The target was a phosphopantetheine-binding protein from Actinomycetes, or possibly a single domain of it. The site lay on a mostly helical surface with adjoining loops, and the binder was an antibody Fv made of a VH and a VL chain. All structures and outcomes described here came from computation, and no affinity was measured.

Target sequence: MDGLPLTSSGKLDRNALPAPEQSTTATGRGPRDHTEEVLCRLFAELLGVDEVGIDVDFFEHGGHSLLATRLIGRIRKELKVDVKVTMVFRSPTVAQLAAQIEKLSTSSRPQLRPMNV

Starting design: VH: DVQLQESGPSLVKPSQTLSLTCSVTGDSISLGQWSWIRKFPGNRLEYMGYVIVGDNTFYNPSLKSRISITRDTSKNQYYLDLNSVTTEDTATYYCANRFTEYWGQGTLVTVSA VL: DIVLTQSPATLSVTPGNSVSLSCRASQSIDQLLHWYQQKSHESPRLLIKFADELASGIPSRFSGSGSGTDFTLSINSVETEDFGMYFCQQLFSEPSTFGGGTKLEIK

Backbone model:
Amino acid sequence: MDGLPLTSSGKLDRNALPAPEQSTTATGRGPRDHTEEVLCRLFAELLGVDEVGIDVDFFEHGGHSLLATRLIGRIRKELKVDVKVTMVFRSPTVAQLAAQIEKLSTSSRPQLRPMNV
Amino acid sequence: DVQLQESGPSLVKPSQTLSLTCSVTGDSISLGQWSWIRKFPGNRLEYMGYVIVGDNTFYNPSLKSRISITRDTSKNQYYLDLNSVTTEDTATYYCANRFTEYWGQGTLVTVSA
Amino acid sequence: DIVLTQSPATLSVTPGNSVSLSCRASQSIDQLLHWYQQKSHESPRLLIKFADELASGIPSRFSGSGSGTDFTLSINSVETEDFGMYFCQQLFSEPSTFGGGTKLEIK
């Protein structure tokens, strides 16, 4: 686009700007269970977009450490899981993060070997 | 395997624009985070910025309005433009993916009259 | 910007011995720190992700530890291919920043 679109009064015409590509790529695959449904909603709220599919990467769409910290607080509150901020960085899509949350729950169960007796 | 390769001039005159291309194979740049990093003489590394989906960018404030990072998803390439260069911009320039797991080979750019 | 201070600047070691390299952050960065190796005329190679996770294809003689502000890269039984520069990088705050490096050289 050559130059900025202007209104008849010379102000920036925000309605004439191209839509951000984020909105077209934020939908993808839908959530497959309750954990993914919650995470999709939280991603959308924190990133300021309408919808988020489960393959949308938090940091590719404007996420950063402060927002990740807020995300962790919301996850603790709504899903009752104590997740560290590093997990969001290691597993930045809803699908990946949901899978890690399930692994965290599974890992806390006793296995065939005793834990911390 | 993801591969990145830098290309562009090795010599740029002061006050000109330094323009580099990163060609990516083995992955699509339509998603992901695609970065530029430079290494000065003396081994100091500086994270310059990145481009992501929707052509949204982050630029290091130290480079302020001098830097532009763009992409062409049809060519699977992304670009660095650094305006108004000085001899202080002499460095080896790297392209890298998010969290710098894969790096290009690097290209030395010398800024000299 | 978050400053990462690496020490020592140079470390001389006889192959077969073990070493530890330090990276200190100017503020807490949780575990959001990567370690890289860079040999002459090569690009950086990711060794350790997120303070303590070994990157794919990296020998198990490399390990990382730490959280908050103090981080360590350990190399057990240094091999001749391990000589070169080592950098840490923080991922906690933008812009991401790197340490000044530690040169590992043969004694």

Residues were numbered sequentially along each chain, not by an antibody scheme. Binder residues are marked VH or VL, and all others belong to the target.

In the starting model, VH covered the stretch from Asp57 to His61. VH Arg98 formed a salt bridge with Asp57, VH Gly32 and VH Ile52 met Glu60, and VH Val53 lay against His61. VH Gly54 and the framework residue VH Arg71 also reached Glu21. VL covered Ser65 and the helical face bearing Val85, Thr86, Phe89 and Arg90, where VL Phe50 rested on the last two and VL Asp52 and VL Glu53 paired with the arginine. Each variant was made from the working design, the best one up to that point, and compared with it.

The first mutation was VL F92L, in CDR-L3, where the phenylalanine had made a backbone hydrogen bond to Ser65. Predicted affinity increased, and this variant became the working design. The leucine kept that bond, but the Fv shifted on the target. VH Leu31 gained contact with His61 as VH Val53 drew back from it, VH Ile52 moved from Glu60 to Gly62, and the bond from VH Gly32 to Glu60 now joined backbone to backbone. Since the local bond was unchanged, the smaller side chain may have helped by letting the whole binder settle differently.

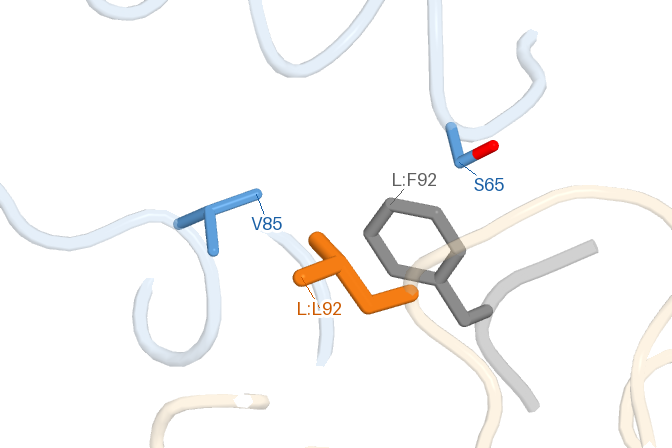
VL F92L with target Ser65 and Val85, showing the old side chain in gray, the new one in orange and target residues in blue. These views use one predicted model apiece and draw its polar contacts as dashes; the description keeps to bonds found in a majority of the models.

VL Q31E put a charge on a CDR-L1 residue that had lain against Thr86, bonded to it through the backbone, and hydrogen-bonded to Arg90. The modelled interaction got much weaker. The glutamate held only a hydrogen bond to Thr86, and no salt bridge with Arg90 appeared. Its neighbours suffered too: VL Asp30 and VL Leu32 both lost Val85, and VL Asp30 lost its bond to the Thr86 backbone. A second acid beside VL Asp30 probably unsettled the loop. A nearby arginine was no guarantee that a negative charge would fit.

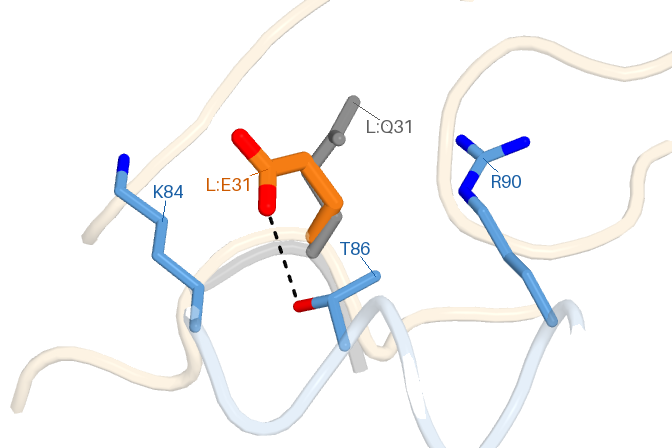
VL Q31E with target Lys84, Thr86 and Arg90.

In CDR-H2, VH V53L lengthened a side chain that by then only grazed His61 and Gly62. The mutation was predicted to be tolerated, with no clear gain. The leucine did settle against His61, but this extra contact apparently added little, so the valine stayed.

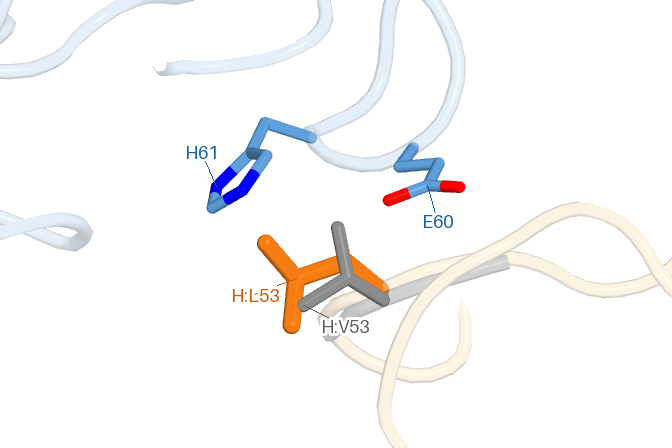
VH V53L with target Glu60 and His61, the old binder superimposed on the new pose.

VH F99V replaced a CDR-H3 ring that had rested against Phe59 and Phe89. This variant ranked worse. The valine made no lasting contact with the target, and a new backbone hydrogen bond from VL Leu91 to Ser65 did not make up the difference. The short, branched side chain most likely could not span the gap to the target.

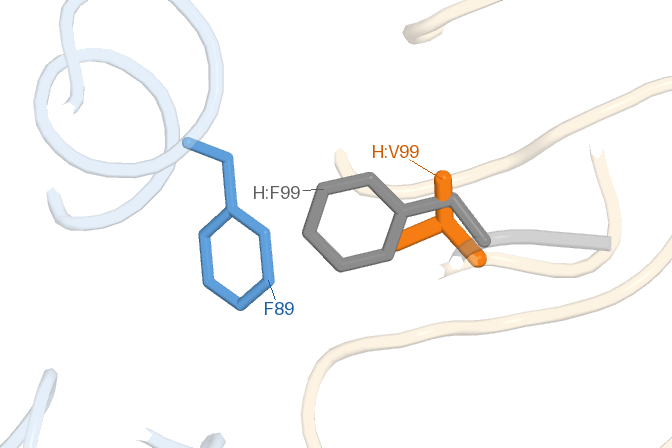
VH F99V with target Phe89, the old binder superimposed on the new pose.

VL D52Q removed the charge from a CDR-L2 residue that had formed a salt bridge with Arg90. Predicted affinity stayed about the same, and the working design kept its aspartate. The pose shifted and the glutamine found no regular partner. The bridge may have been dispensable because VL Glu53 also paired with Arg90, and because salt bridges exposed to water often contribute little.

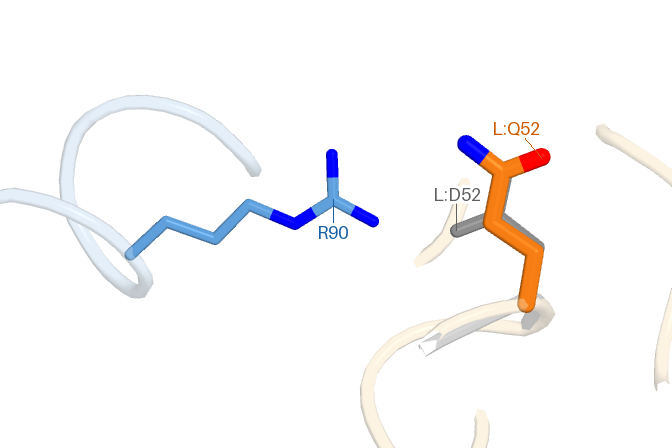
VL D52Q with target Arg90, the old binder superimposed on the new pose.

VL L92A trimmed the leucine whose backbone bonded to Ser65. The mutation was expected to hurt, and the leucine was retained. In a shifted pose the alanine only brushed Ser65, and VL Leu91 took over the hydrogen bond. In CDR-L1, VL Asp30 lost its bond to the Thr86 backbone, while VL Gln31 lost its own backbone bond and its packing with Thr86. With leucine ranking above both phenylalanine and alanine, the position seemed to need intermediate bulk, perhaps to seat the neighbouring loop.

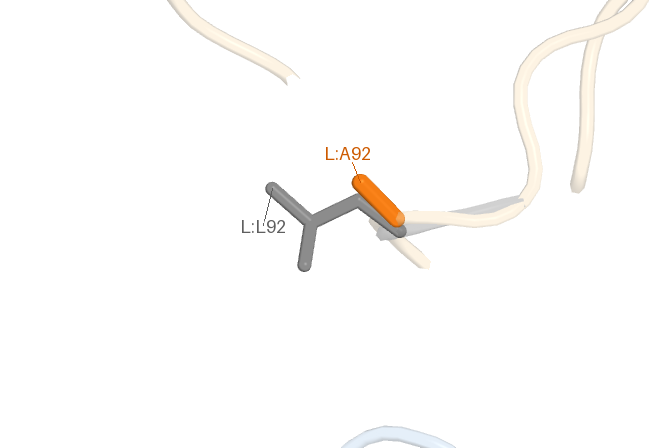
VL L92A, the old binder superimposed on the new pose, with no target residue near enough to be drawn.

VH S30T added a methyl group to a CDR-H1 residue that had no persistent contact with the target. The ranking hardly moved, and the serine stayed. The threonine was equally uninvolved, as might be expected of a conservative mutation outside the contact surface.

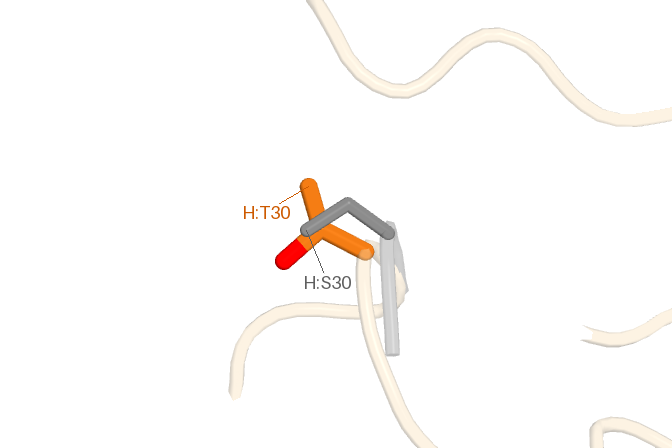
VH S30T, with no target residue near enough to be drawn.

VL L32E placed an acid where a CDR-L1 leucine had nestled against Val85, Thr86 and Phe89. It was predicted to be severely damaging. The variant could not be placed reliably on the target, so no new contacts could be read from it. A plausible cause was the cost of stripping water from a carboxylate and burying it on a largely nonpolar patch.

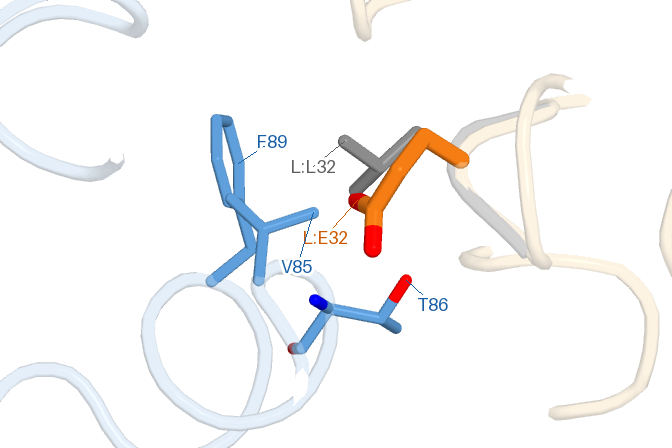
VL L32E with target Val85, Thr86 and Phe89, the variant superimposed on the earlier design's pose.

VL D30E extended an acidic CDR-L1 side chain by one methylene. The aspartate had lain along Lys84 and Val85 and hydrogen-bonded to Thr86, including its backbone. The modelled interaction got stronger, and the mutation entered the working design. The glutamate preserved those contacts and added a hydrogen bond to the Val85 backbone. VL Leu92 also came to rest on Val85, although VL Gln31 no longer lay as closely against Thr86. The extra reach probably let the carboxylate accept bonds from backbone NH groups more fully. No salt bridge with Lys84 was seen, despite the opposite charges.

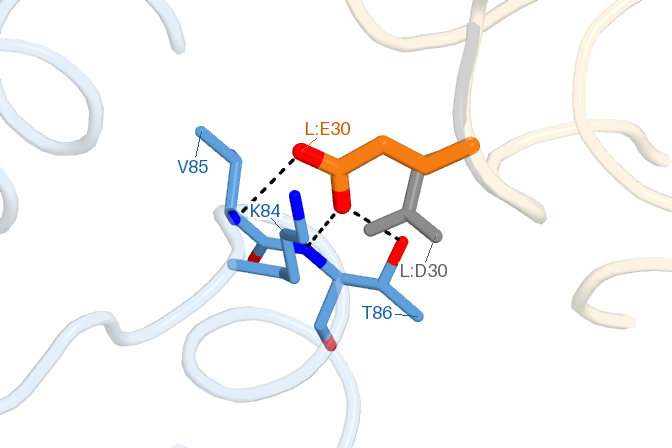
VL D30E with target Lys84, Val85 and Thr86, the old binder superimposed on the new pose.

VH F99K exchanged the ring lying against Phe59 and Phe89 for a long, flexible, positively charged side chain. The mutation was predicted to be advantageous and was carried forward. The pose shifted, and the lysine lay against Glu60 instead of the two phenylalanines. It formed no salt bridge, but its charge may have suited the acidic neighbourhood of Asp57 and Glu60, and unlike valine it was long enough to reach the target. Aromatic contact at this position was evidently replaceable.

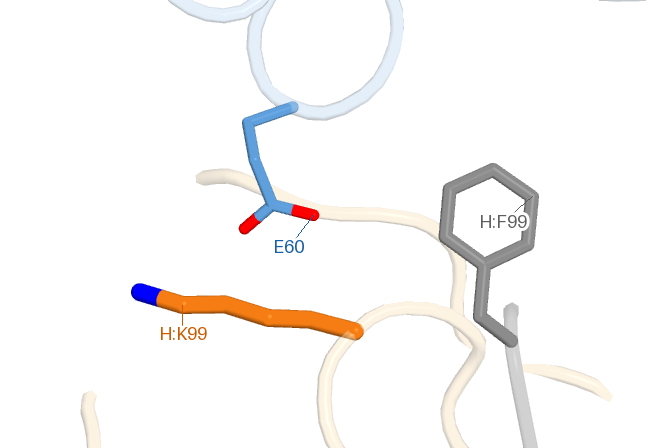
VH F99K with target Glu60, the old binder superimposed on the new pose.

VH Y50R altered a CDR-H2 residue that had only skimmed His64. The variant ranked about level with the working design and was not adopted. The arginine had no stable contact, and the pose shifted. VH Gln33 gained Phe59 and Glu60, and VH Ile52 gained Glu60, while VH Leu31 lost His61 and both VH Gly32 and VH Lys99 lost their hold on Glu60. These gains and losses may simply have cancelled.

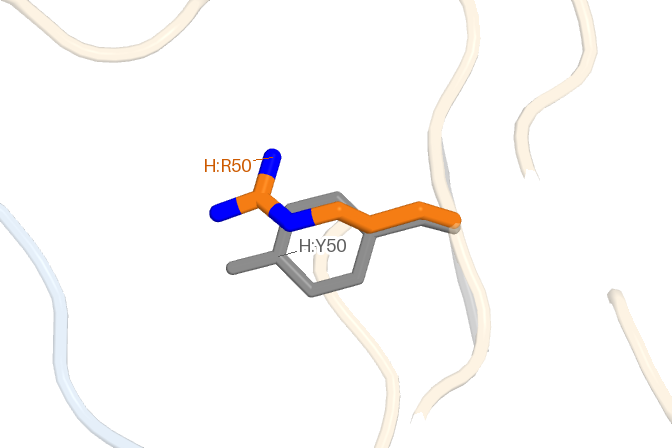
VH Y50R, the old binder superimposed on the new pose, with no target residue near enough to be drawn.

VH K99R swapped the lysine resting on Glu60 for another basic residue. The mutation was expected neither to help nor to hurt, so the lysine remained. With a shift in pose, the arginine lay against Phe59 and Phe89, as the original phenylalanine had. Since lysine and arginine fared alike with different partners, length and positive charge seemed to matter more than any particular contact.

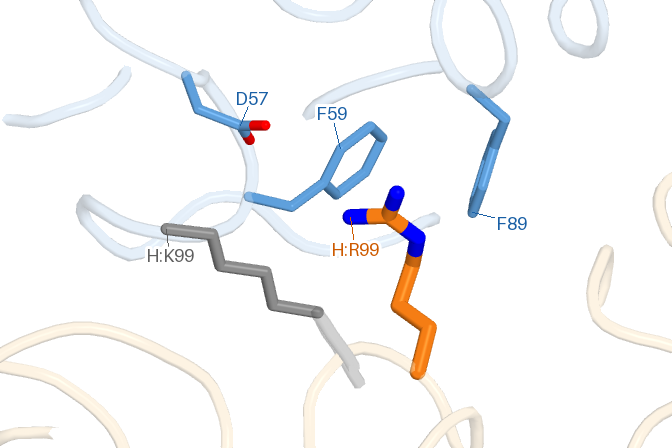
VH K99R with target Asp57, Phe59 and Phe89, the old binder superimposed on the new pose.

VL E30T shortened and neutralized the glutamate that lay along Lys84 and Val85 and bonded to Thr86 and the backbone of Val85 and Thr86. Predicted affinity decreased sharply. Only a hydrogen bond to Thr86 survived at this position. The pose shifted as well, costing VH Leu31 its contact with His61 and VH Gly32 its bond to Glu60, and moving VH Ile52 from Gly62 to Glu60. The order of glutamate, then aspartate, then threonine suggested that both the carboxylate and its reach mattered.

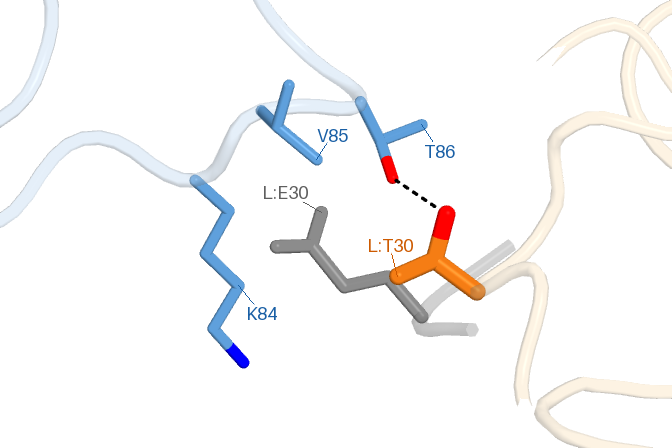
VL E30T with target Lys84, Val85 and Thr86.

VL L32F set an aromatic ring in place of the leucine touching Val85, Thr86 and Phe89. This variant ranked far worse. Its placement on the target was too uncertain to interpret, but the ring may have been too large or rigid for the space. As glutamate had also been damaging, the position appeared to demand a particular shape as well as nonpolar character.

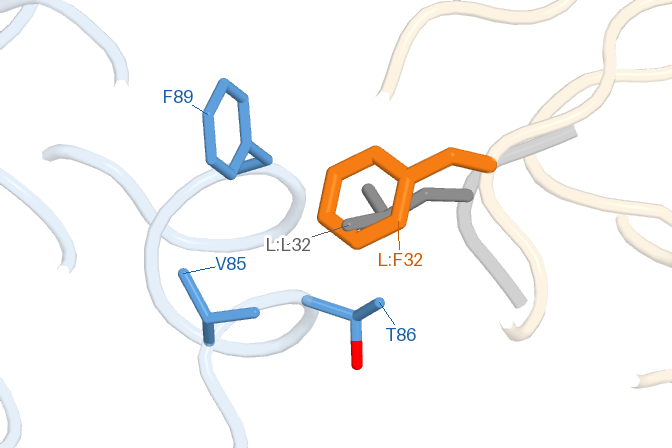
VL L32F with target Val85, Thr86 and Phe89.

VH G32L added a side chain to the CDR-H1 glycine whose backbone bonded to that of Glu60. The modelled interaction got weaker. The leucine made only glancing contact with Glu60, and in the shifted pose VH Leu31 lost His61. A new hydrogen bond from VH Arg98 to the Gly63 backbone and a salt bridge from VH Lys99 to Asp57 did not compensate. Glycine probably allowed a close approach of the two backbones that a bulky side chain prevented.

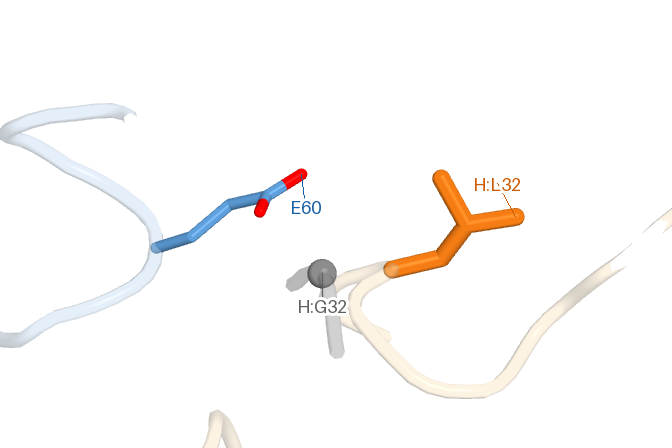
VH G32L with target Glu60, the old binder superimposed on the new pose.

The best design overall combined VL F92L, VL D30E and VH F99K. It ranked far better than the starting design, and its interface was predicted with confidence.

Final design: VH: DVQLQESGPSLVKPSQTLSLTCSVTGDSISLGQWSWIRKFPGNRLEYMGYVIVGDNTFYNPSLKSRISITRDTSKNQYYLDLNSVTTEDTATYYCANRKTEYWGQGTLVTVSA VL: DIVLTQSPATLSVTPGNSVSLSCRASQSIEQLLHWYQQKSHESPRLLIKFADELASGIPSRFSGSGSGTDFTLSINSVETEDFGMYFCQQLLSEPSTFGGGTKLEIK

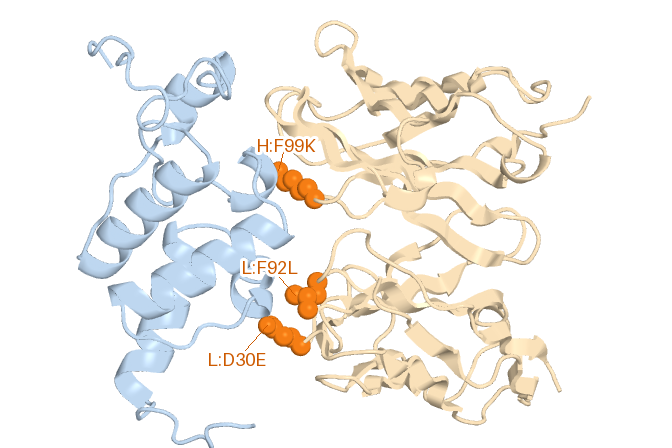
The final complex, with the target in pale blue, the binder in pale orange and the side chains that differ from the start as orange spheres.

Taken together, the predictions favored a closely fitted CDR-L1 on the Lys84 to Arg90 face. That meant a long acidic side chain at VL 30 for the Val85 and Thr86 backbone, a neutral glutamine at VL 31 for Thr86 and Arg90, and leucine at VL 32 against Val85, Thr86 and Phe89. A medium-sized aliphatic residue was preferred at VL 92, by Ser65 and Val85. On the more acidic side of the site, they favored glycine at VH 32 against the Glu60 backbone and a long basic residue at VH 99. VH Arg98, bridging Asp57 and Glu60, and VL Phe50 and VL Glu53, at Arg90, also carried the final interface, but were never varied.

The mutations tried at VH 30, VH 50, VH 53 and VL 52 made little predicted difference. The predictions argued against an acid at VL 31 or VL 32, an aromatic ring at VL 32, bulk at VH 32, and short side chains at VL 30, VL 92 or VH 99.